User: How can a binder grip an exposed β-sheet where greasy and aromatic side chains lie among polar groups that need hydrogen-bond partners? That is the problem at this site on the iron-sulfur cluster assembly protein CyaY, from Pseudomonadota.

The target is: MDDDEFRRLSTAVLDAVEHQVETWFQDFDVDVEGARNGSMLTLTFVDGPVLINTQPPLHELWVAARGAGYHYRRSDGDRWRDTRTDEELSETLSRLCSELASTPLSVEIP

The starting minibinder, of 89 residues, is: GLDGVVEIFIQAAPYEDEDDPDVKGILIQVIVITDTDDEDILEEYTDEIMDTLSGFDLSEFDTMTVNINFLDLNLVLLKSEVYYIDLVN

Backbone model:
């Protein structure tokens, strides 16, 4: 994966999560707010933040939440997986967001 | 120290430069959530962070890149800094 492809794919992830968070707030009355700062997306839940950003030198997406850090690479061609556990990014974010909002939430990753 | 800091996240990963694979780097990201936008105080936080990082054993690396992002309590970016450090072993 080259740098232009990484930028395109990682931006699509941030855009998709940002849009889903807006939908949760507007249409489902979930107490969450998103803030976008270029290559960083921050989610403010009642019980704590989720921070998602890109690391272009490594072609990774980094997530920080609940005192832990997670690093994702694009493997298998169309999925972002944790570099240590192989857990899919959608599973991690769905779990973190559900826990921090105290309600079931599902995050879909393009 | 870091009295105005509400929360801090530190994440790190090694990397190799695509153009020079003999150079081993470490990328460190620090995200600081703080109750102030005062530049003098943010500079003090930067100094404390860089002092703390200088105490780590990074002898296997040739370079360190430190990205520090300061966010306010609403998680809006106040300041972003990048430092490139040659590590002398």
């Amino acid at each position: 994966m080259d740098d232009d492809e990484f930028r395109r794919l990682s931006t699509a992830v941030l855009d998709a999560v940002e849009h889903q968070v807006e939908t949760w707030f507007q249409d489902f009355d979930v107490d969450v707010e998103g803030a976008r700062n270029g290559s960083m997306l921050t989610l403010t839940f009642v019980d704590g933040p989720v921070l998602i950003n890109t690391q272009p030198p490594l072609h990774e997406l980094w997530v920080a939440a609940r005192g832990a850090g997670y690093h994702y690479r694009r493997s298998d061609g169309d999925r972002w997986r944790d570099t240590r556990t192989d857990e899919e990014l959608s599973e991690t974010l769905s779990r973190l967001c559900s826990e921090l909002a105290s309600t079931p939430l599902s995050v879909e990753i393009p | 120290g870091l009295d105005g800091v509400v929360e801090i996240f530190i994440q790190a990963a090694p990397y190799e430069d695509e153009d020079d694979p003999d150079v081993k780097g470490i990328l460190i990201q620090v995200i600081v959530i703080t109750d102030t936008d005062d530049e003098d105080i943010l500079e003090e936080y930067t100094d404390e962070i860089m002092d703390t990082l200088s105490g780590f054993d990074l002898s296997e690396f040739d370079t360190m890149t430190v990205n520090i992002n300061f966010l306010d309590l609403n998680l809006v970016l106040l300041k972003s800094e990048v430092y490139y450090i040659d590590l002398v072993n």

Model: It has to cover nonpolar surface without stranding those polar groups, and it approaches with three strands and a loop. All structures and binding effects here are computed predictions, not experimental findings.

User: What does p.Phe9Trp do in the binder's first strand?

Model: Predicted binding is about the same, so the starting sequence remains the working design. Phe9 rests against target Pro49, Leu51, Ala64 and Ala65, and tryptophan keeps all but Ala65. Elsewhere, binder Gln11 loses a hydrogen bond to target His71, while binder Asn67 gains one to target Gln55. The patch seems to accept a larger ring without rewarding it.

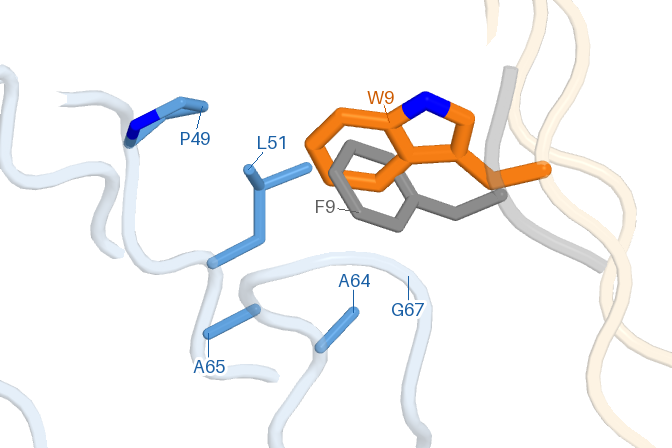
The p.Phe9Trp site, with the old side chain gray, the new one orange, and target residues including Pro49, Leu51 and Ala64 blue. In every panel, a dashed line is a polar contact in that particular model; a bond that most other predictions lack is treated as absent in the text.

User: What about p.Ala13Asp/p.Ile31Trp/p.Leu71Tyr, one in each strand?

Model: This design ranks far lower. The original residues meet target Trp62, Leu51 and Met40, respectively, but the variant cannot be placed reliably. A carboxylate beside Trp62 or crowding by the new rings could be responsible.

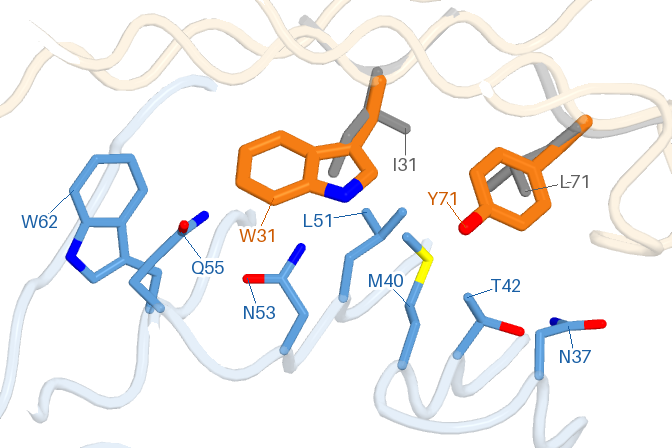
The p.Ile31Trp/p.Leu71Tyr substitutions laid onto the earlier pose, near target Met40, Thr42 and Leu51.

User: And p.Phe9Gly?

Model: It is predicted to bind far worse, with no dependable binding arrangement. Glycine leaves no side chain to cover the target's Pro49 and Leu51 patch and may also weaken the strand, which suggests that the ring is an anchor.

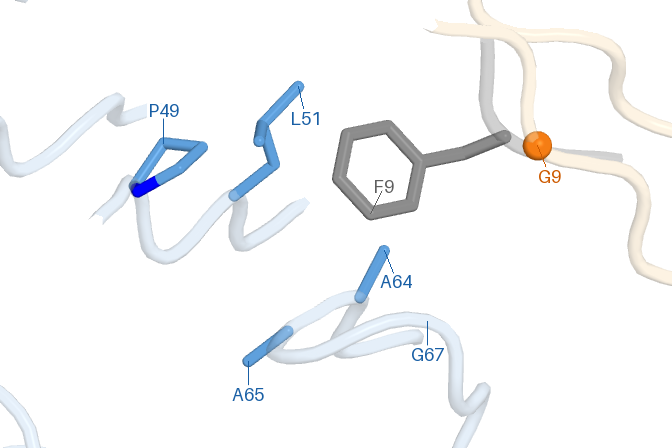
The p.Phe9Gly site with target Pro49, Leu51, Ala64 and Ala65.

User: In the loop after the third strand, how does p.Leu77Glu fare?

Model: The predicted effect is positive, and Glu77 enters the working design. Like leucine, it lies against target Asn37 and hydrogen-bonds to it through the backbone. Binder Gln29 also gains a hydrogen bond to target Gln55. Glutamate may simply suit this polar setting better.

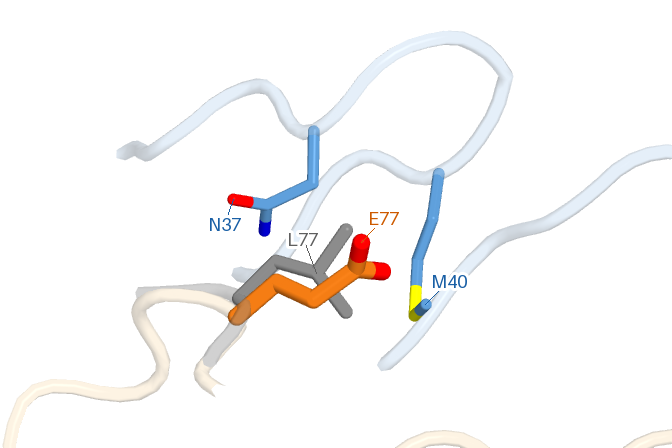
The p.Leu77Glu site with target Asn37 and Met40.

User: What follows from p.Glu7Tyr in the first strand?

Model: Predicted binding is much weaker. Glu7 grazes target Pro49 and Gly67, whereas the tyrosine finds no lasting partner here. Binder Phe9 loses target Ala65 and binder Ile31 gains target Met40, small shifts that hardly explain so large a drop.

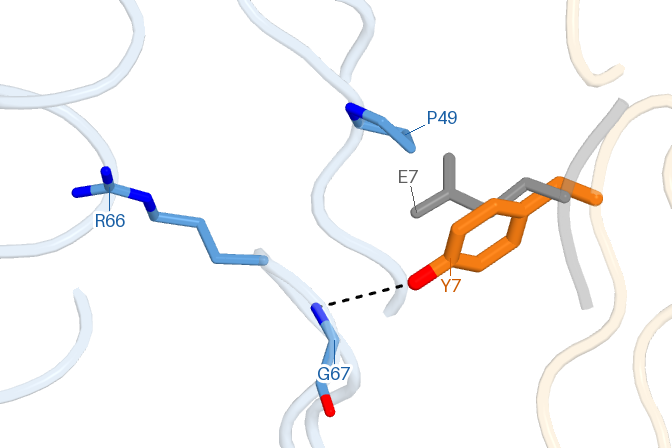
The p.Glu7Tyr site with target Pro49, Arg66 and Gly67.

User: And p.Ala12Gly/p.Leu27Phe, in the first and second strands?

Model: The pair is computed to be unfavorable. Leu27 spans target Gln55, Leu58 and Trp62, but phenylalanine retains only Trp62. Position 12 stays marginal, while binder Gln11 loses its hydrogen bond to the backbone of target Val63. Either a poorly fitting ring or a more flexible strand might be the cause.

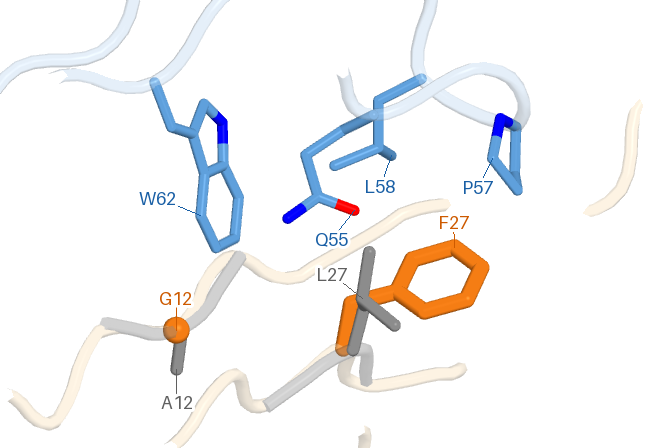
The p.Ala12Gly/p.Leu27Phe sites with target Gln55, Pro57, Leu58 and Trp62.

User: How about p.Phe9Trp/p.Leu27Val/p.Leu75Thr?

Model: It ranks far lower. Trp9 trades target Pro49 for Arg66 and Gly67, and Val27 gives up target Gln55 and Trp62 while gaining Pro57. In the loop, Thr75 adds hydrogen bonds to target Thr42 and Thr44 but loses Pro49 and the backbone bond to Asn37. Since tryptophan alone is tolerated in the starting sequence, the other substitutions or the combination are likelier causes.

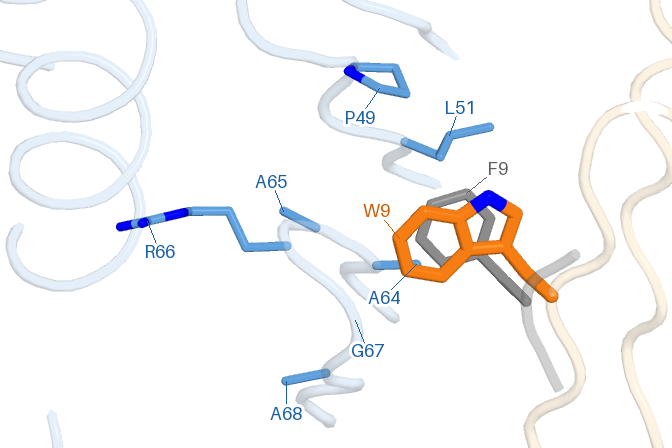
The p.Phe9Trp site with target Pro49, Leu51, Arg66 and Gly67.

User: What does p.Leu71Lys do in the third strand?

Model: The predicted effect is strongly negative. Leu71 only brushes target Met40, Thr42 and Leu51, while lysine presses against Leu51, plausibly bringing a charge into greasy surroundings. Binder Asn69 also loses target Met40, and binder Leu75 loses its backbone bond to target Thr42.

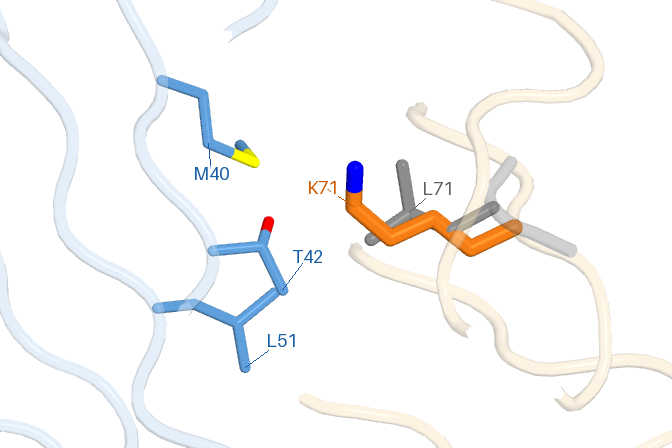
The p.Leu71Lys site with target Met40, Thr42 and Leu51.

User: And p.Ala13Lys/p.Ile31Glu/p.Asn69Ser, across the sheet?

Model: This design is predicted to bind far worse. The original residues touch target Trp62, Leu51 and Met40, respectively, and the variant's placement is too uncertain to assign new contacts. Burying charge against nonpolar surface is a possible cost, though no substitution is isolated.

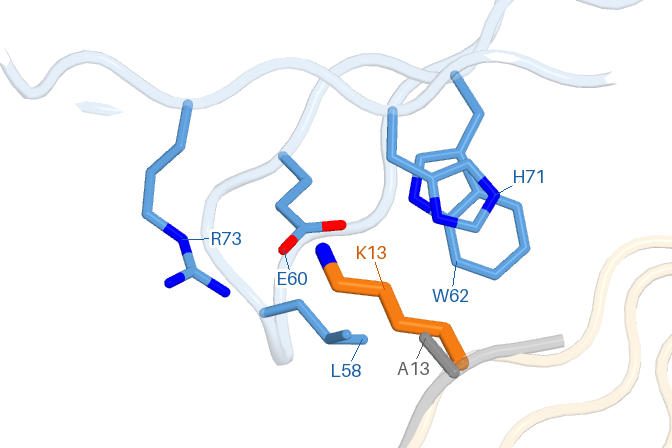
The p.Ala13Lys substitution laid onto the earlier pose, near target Leu58, Glu60 and Trp62.

User: What about p.Ala13Arg/p.Pro14Ser in the first strand?

Model: It ranks lower. Arg13 keeps alanine's contact with target Trp62 and adds packing with Leu58, a salt bridge to Glu60 and a hydrogen bond to Thr83. Ser14 loses proline's light touch on target Leu58, and binder Phe9 loses target Ala65. The new bonds may not repay the cost of desolvating arginine, or proline may help shape the strand.

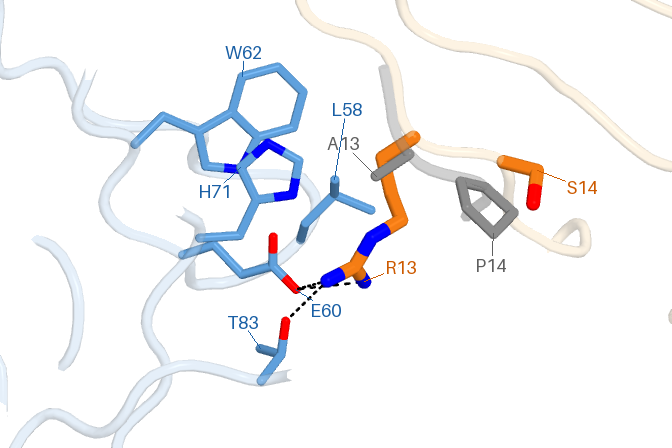
The p.Ala13Arg/p.Pro14Ser sites with target Leu58, Glu60, Trp62 and Thr83.

User: How does p.Leu75Gly fare in the loop?

Model: Predicted binding is stronger, and Gly75 joins Glu77 in the working design. Leu75 lies against target Thr42, Thr44 and Pro49, with backbone bonds to Asn37 and Thr42, whereas glycine merely skims Ala35, Thr42 and Thr44. However, binder Ile31 now reaches target Met40, and binder Ile33 reaches target Pro49. Removing loop bulk may let the sheets settle together.

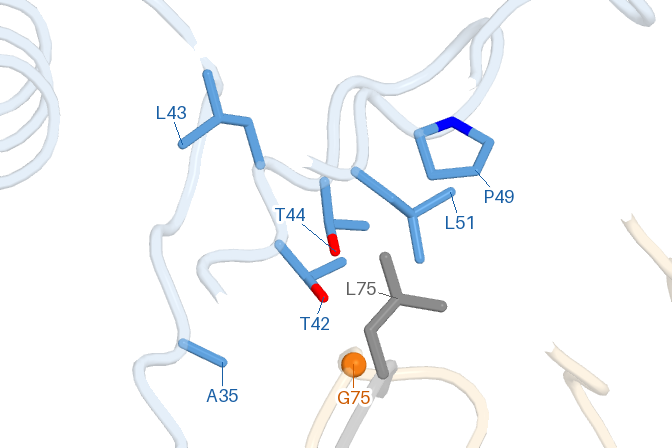
The p.Leu75Gly site with target Ala35, Thr42, Thr44 and Pro49.

User: And p.Phe9Gln/p.Gln29Met/p.Val76Ile?

Model: The combination is computed to be highly unfavorable. Gln9 keeps only target Ala64 from the ring's patch. In the second strand, Met29 still meets target Trp62 but loses glutamine's hydrogen bonds to Asn53 and Gln55. Loop position 76 stays peripheral. Both strand substitutions look chemically mismatched, but their costs cannot be separated.

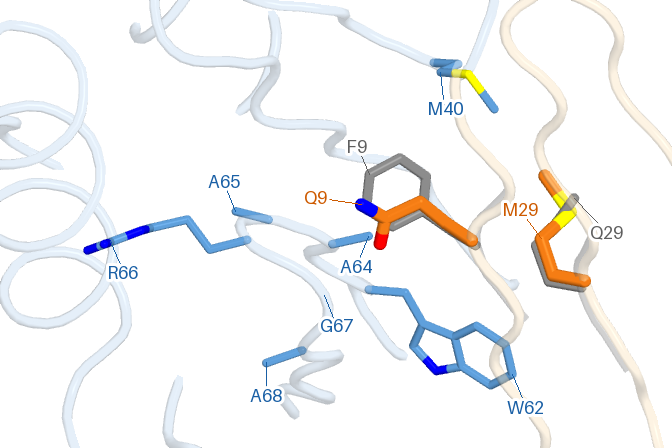
The p.Phe9Gln/p.Gln29Met sites with target Met40, Trp62, Ala64 and Ala65.

User: What does p.Gln11Val do in the first strand?

Model: Predicted binding is far weaker. Valine keeps contact with target Trp62 and Gly69 and adds His71, but it cannot reproduce glutamine's hydrogen bond to the Val63 backbone. Extra packing apparently does not replace that bond.

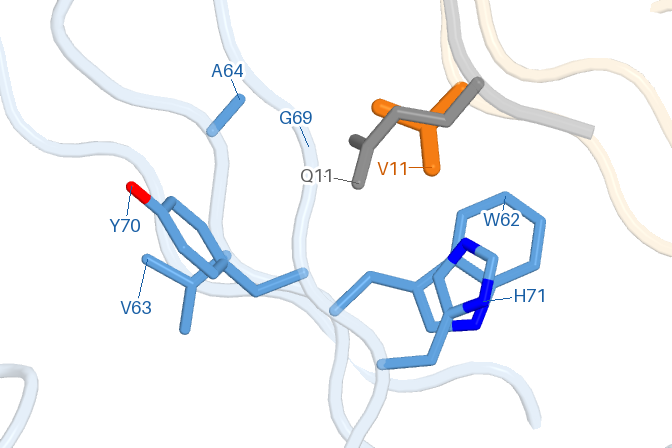
The p.Gln11Val site with target Trp62, Val63, Gly69 and His71.

User: How about p.Glu7Tyr/p.Gly55Lys/p.Phe70Ile?

Model: This design ranks higher, and all three substitutions carry forward. Where Glu7 only grazes target Pro49, Tyr7 now settles against Gly48 and Pro49, although binder Leu71 loses target Met40. Position 55 in the helix and position 70 in the third strand have no persistent target partner before or after. Tyrosine alone ranks far lower in the earlier background, so Gly75 or effects of Lys55 and Ile70 on the fold may make the difference.

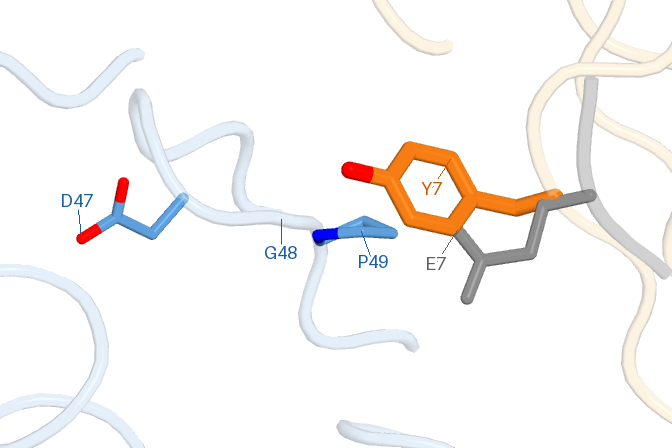
The p.Glu7Tyr site with target Asp47, Gly48 and Pro49.

User: And p.Glu77Asn in the loop?

Model: The predicted effect is neutral, so Glu77 stays. Asparagine preserves both the backbone hydrogen bond and the packing with target Asn37, suggesting that a negative charge is unnecessary here.

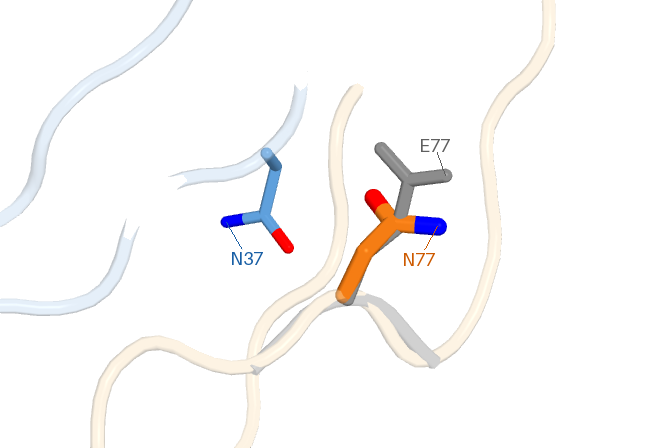
The p.Glu77Asn site with target Asn37.

User: What follows from p.Phe9Met/p.Leu58Phe?

Model: It is predicted to bind worse. Met9 retains target Ala64 but loses Pro49, Leu51 and Ala65, while binder Leu71 gains target Thr42. Binder position 58, in a loop, has no stable target contact either way. A flexible chain probably covers the patch less well than a ring, though an effect of Phe58 cannot be excluded.

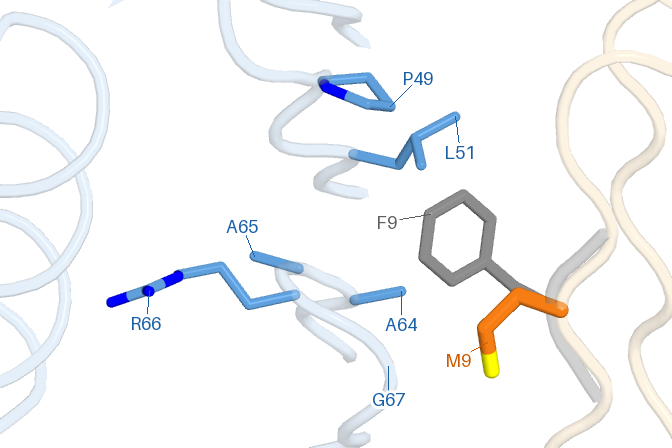
The p.Phe9Met site with target Pro49, Leu51, Ala64 and Ala65.

User: What about p.Gly25Arg/p.Asn74Arg, in the second strand and the loop?

Model: The pair is computed to be favorable and joins the working design. Neither residue at position 25 steadily engages the target. Arg74 keeps asparagine's faint contacts with target Ala35 and Thr44 and also brushes Glu33, and a like-charge approach between binder Glu18 and target Asp3 disappears. Less repulsion between two acidic proteins is plausible, but neither arginine can be credited alone.

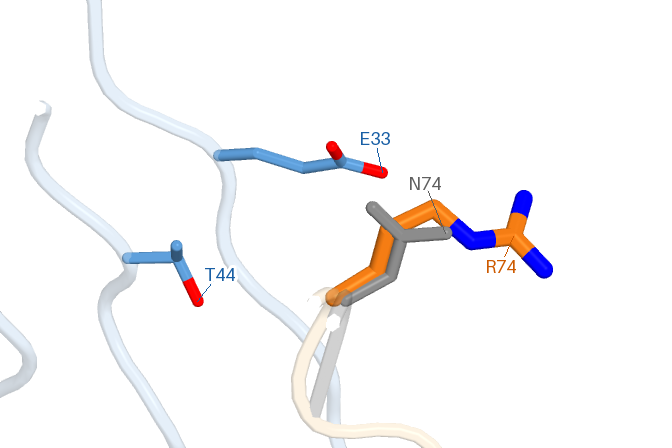
The p.Asn74Arg site with target Glu33 and Thr44.

User: And p.Val76Ile in the loop?

Model: It ranks about the same, so Val76 stays. Both side chains only skim target Ala35 and Asn37, apparently leaving little for an extra carbon to do.

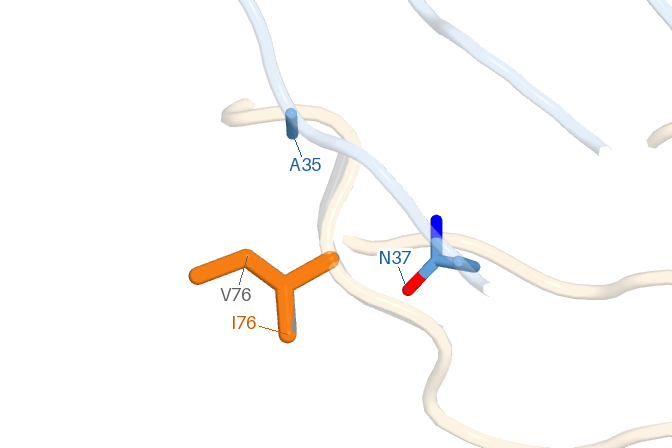
The p.Val76Ile site with target Ala35 and Asn37.

User: Which design is best overall?

Model: It carries p.Glu7Tyr/p.Gly25Arg/p.Gly55Lys/p.Phe70Ile/p.Asn74Arg/p.Leu75Gly/p.Leu77Glu. It ranks far higher than the start, and its interface is predicted with confidence.

Its sequence is: GLDGVVYIFIQAAPYEDEDDPDVKRILIQVIVITDTDDEDILEEYTDEIMDTLSKFDLSEFDTMTVNINILDLRGVELKSEVYYIDLVN

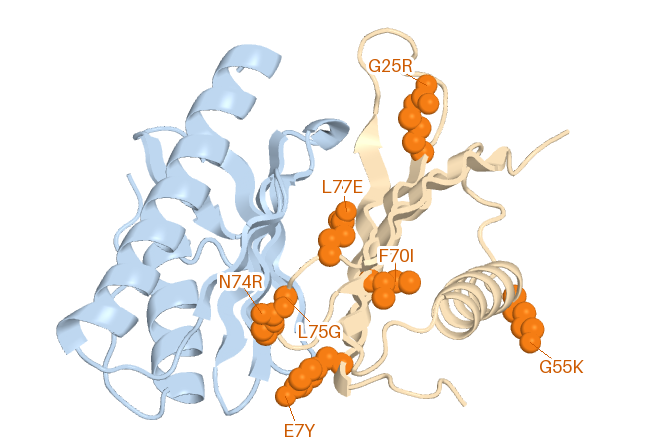
The whole final complex, with the target pale blue, the binder pale orange and side chains that differ from the start as orange spheres.

User: What does this target want from a binder?

Model: The predictions favor an aromatic ring at binder position 9 over target Pro49, Leu51 and Ala64, and glutamine at 11 to bond with the target's Val63 backbone. On evidence from combined substitutions only, they also favor small Ala13 beside target Trp62, aliphatic Leu27 and Ile31 against target Leu58 and Leu51, and Gln29 as a partner for target Asn53 and Gln55.

Around that core, they favor glycine at 75 and a polar residue at 77, whose backbones both bond to target Asn37 in the best design. Tyr7 and the added positive charges are supported only alongside their companion substitutions. The predictions argue against removing the ring at 9, making either glutamine nonpolar, or placing charge near the greasy center at binder positions 13, 31 and 71.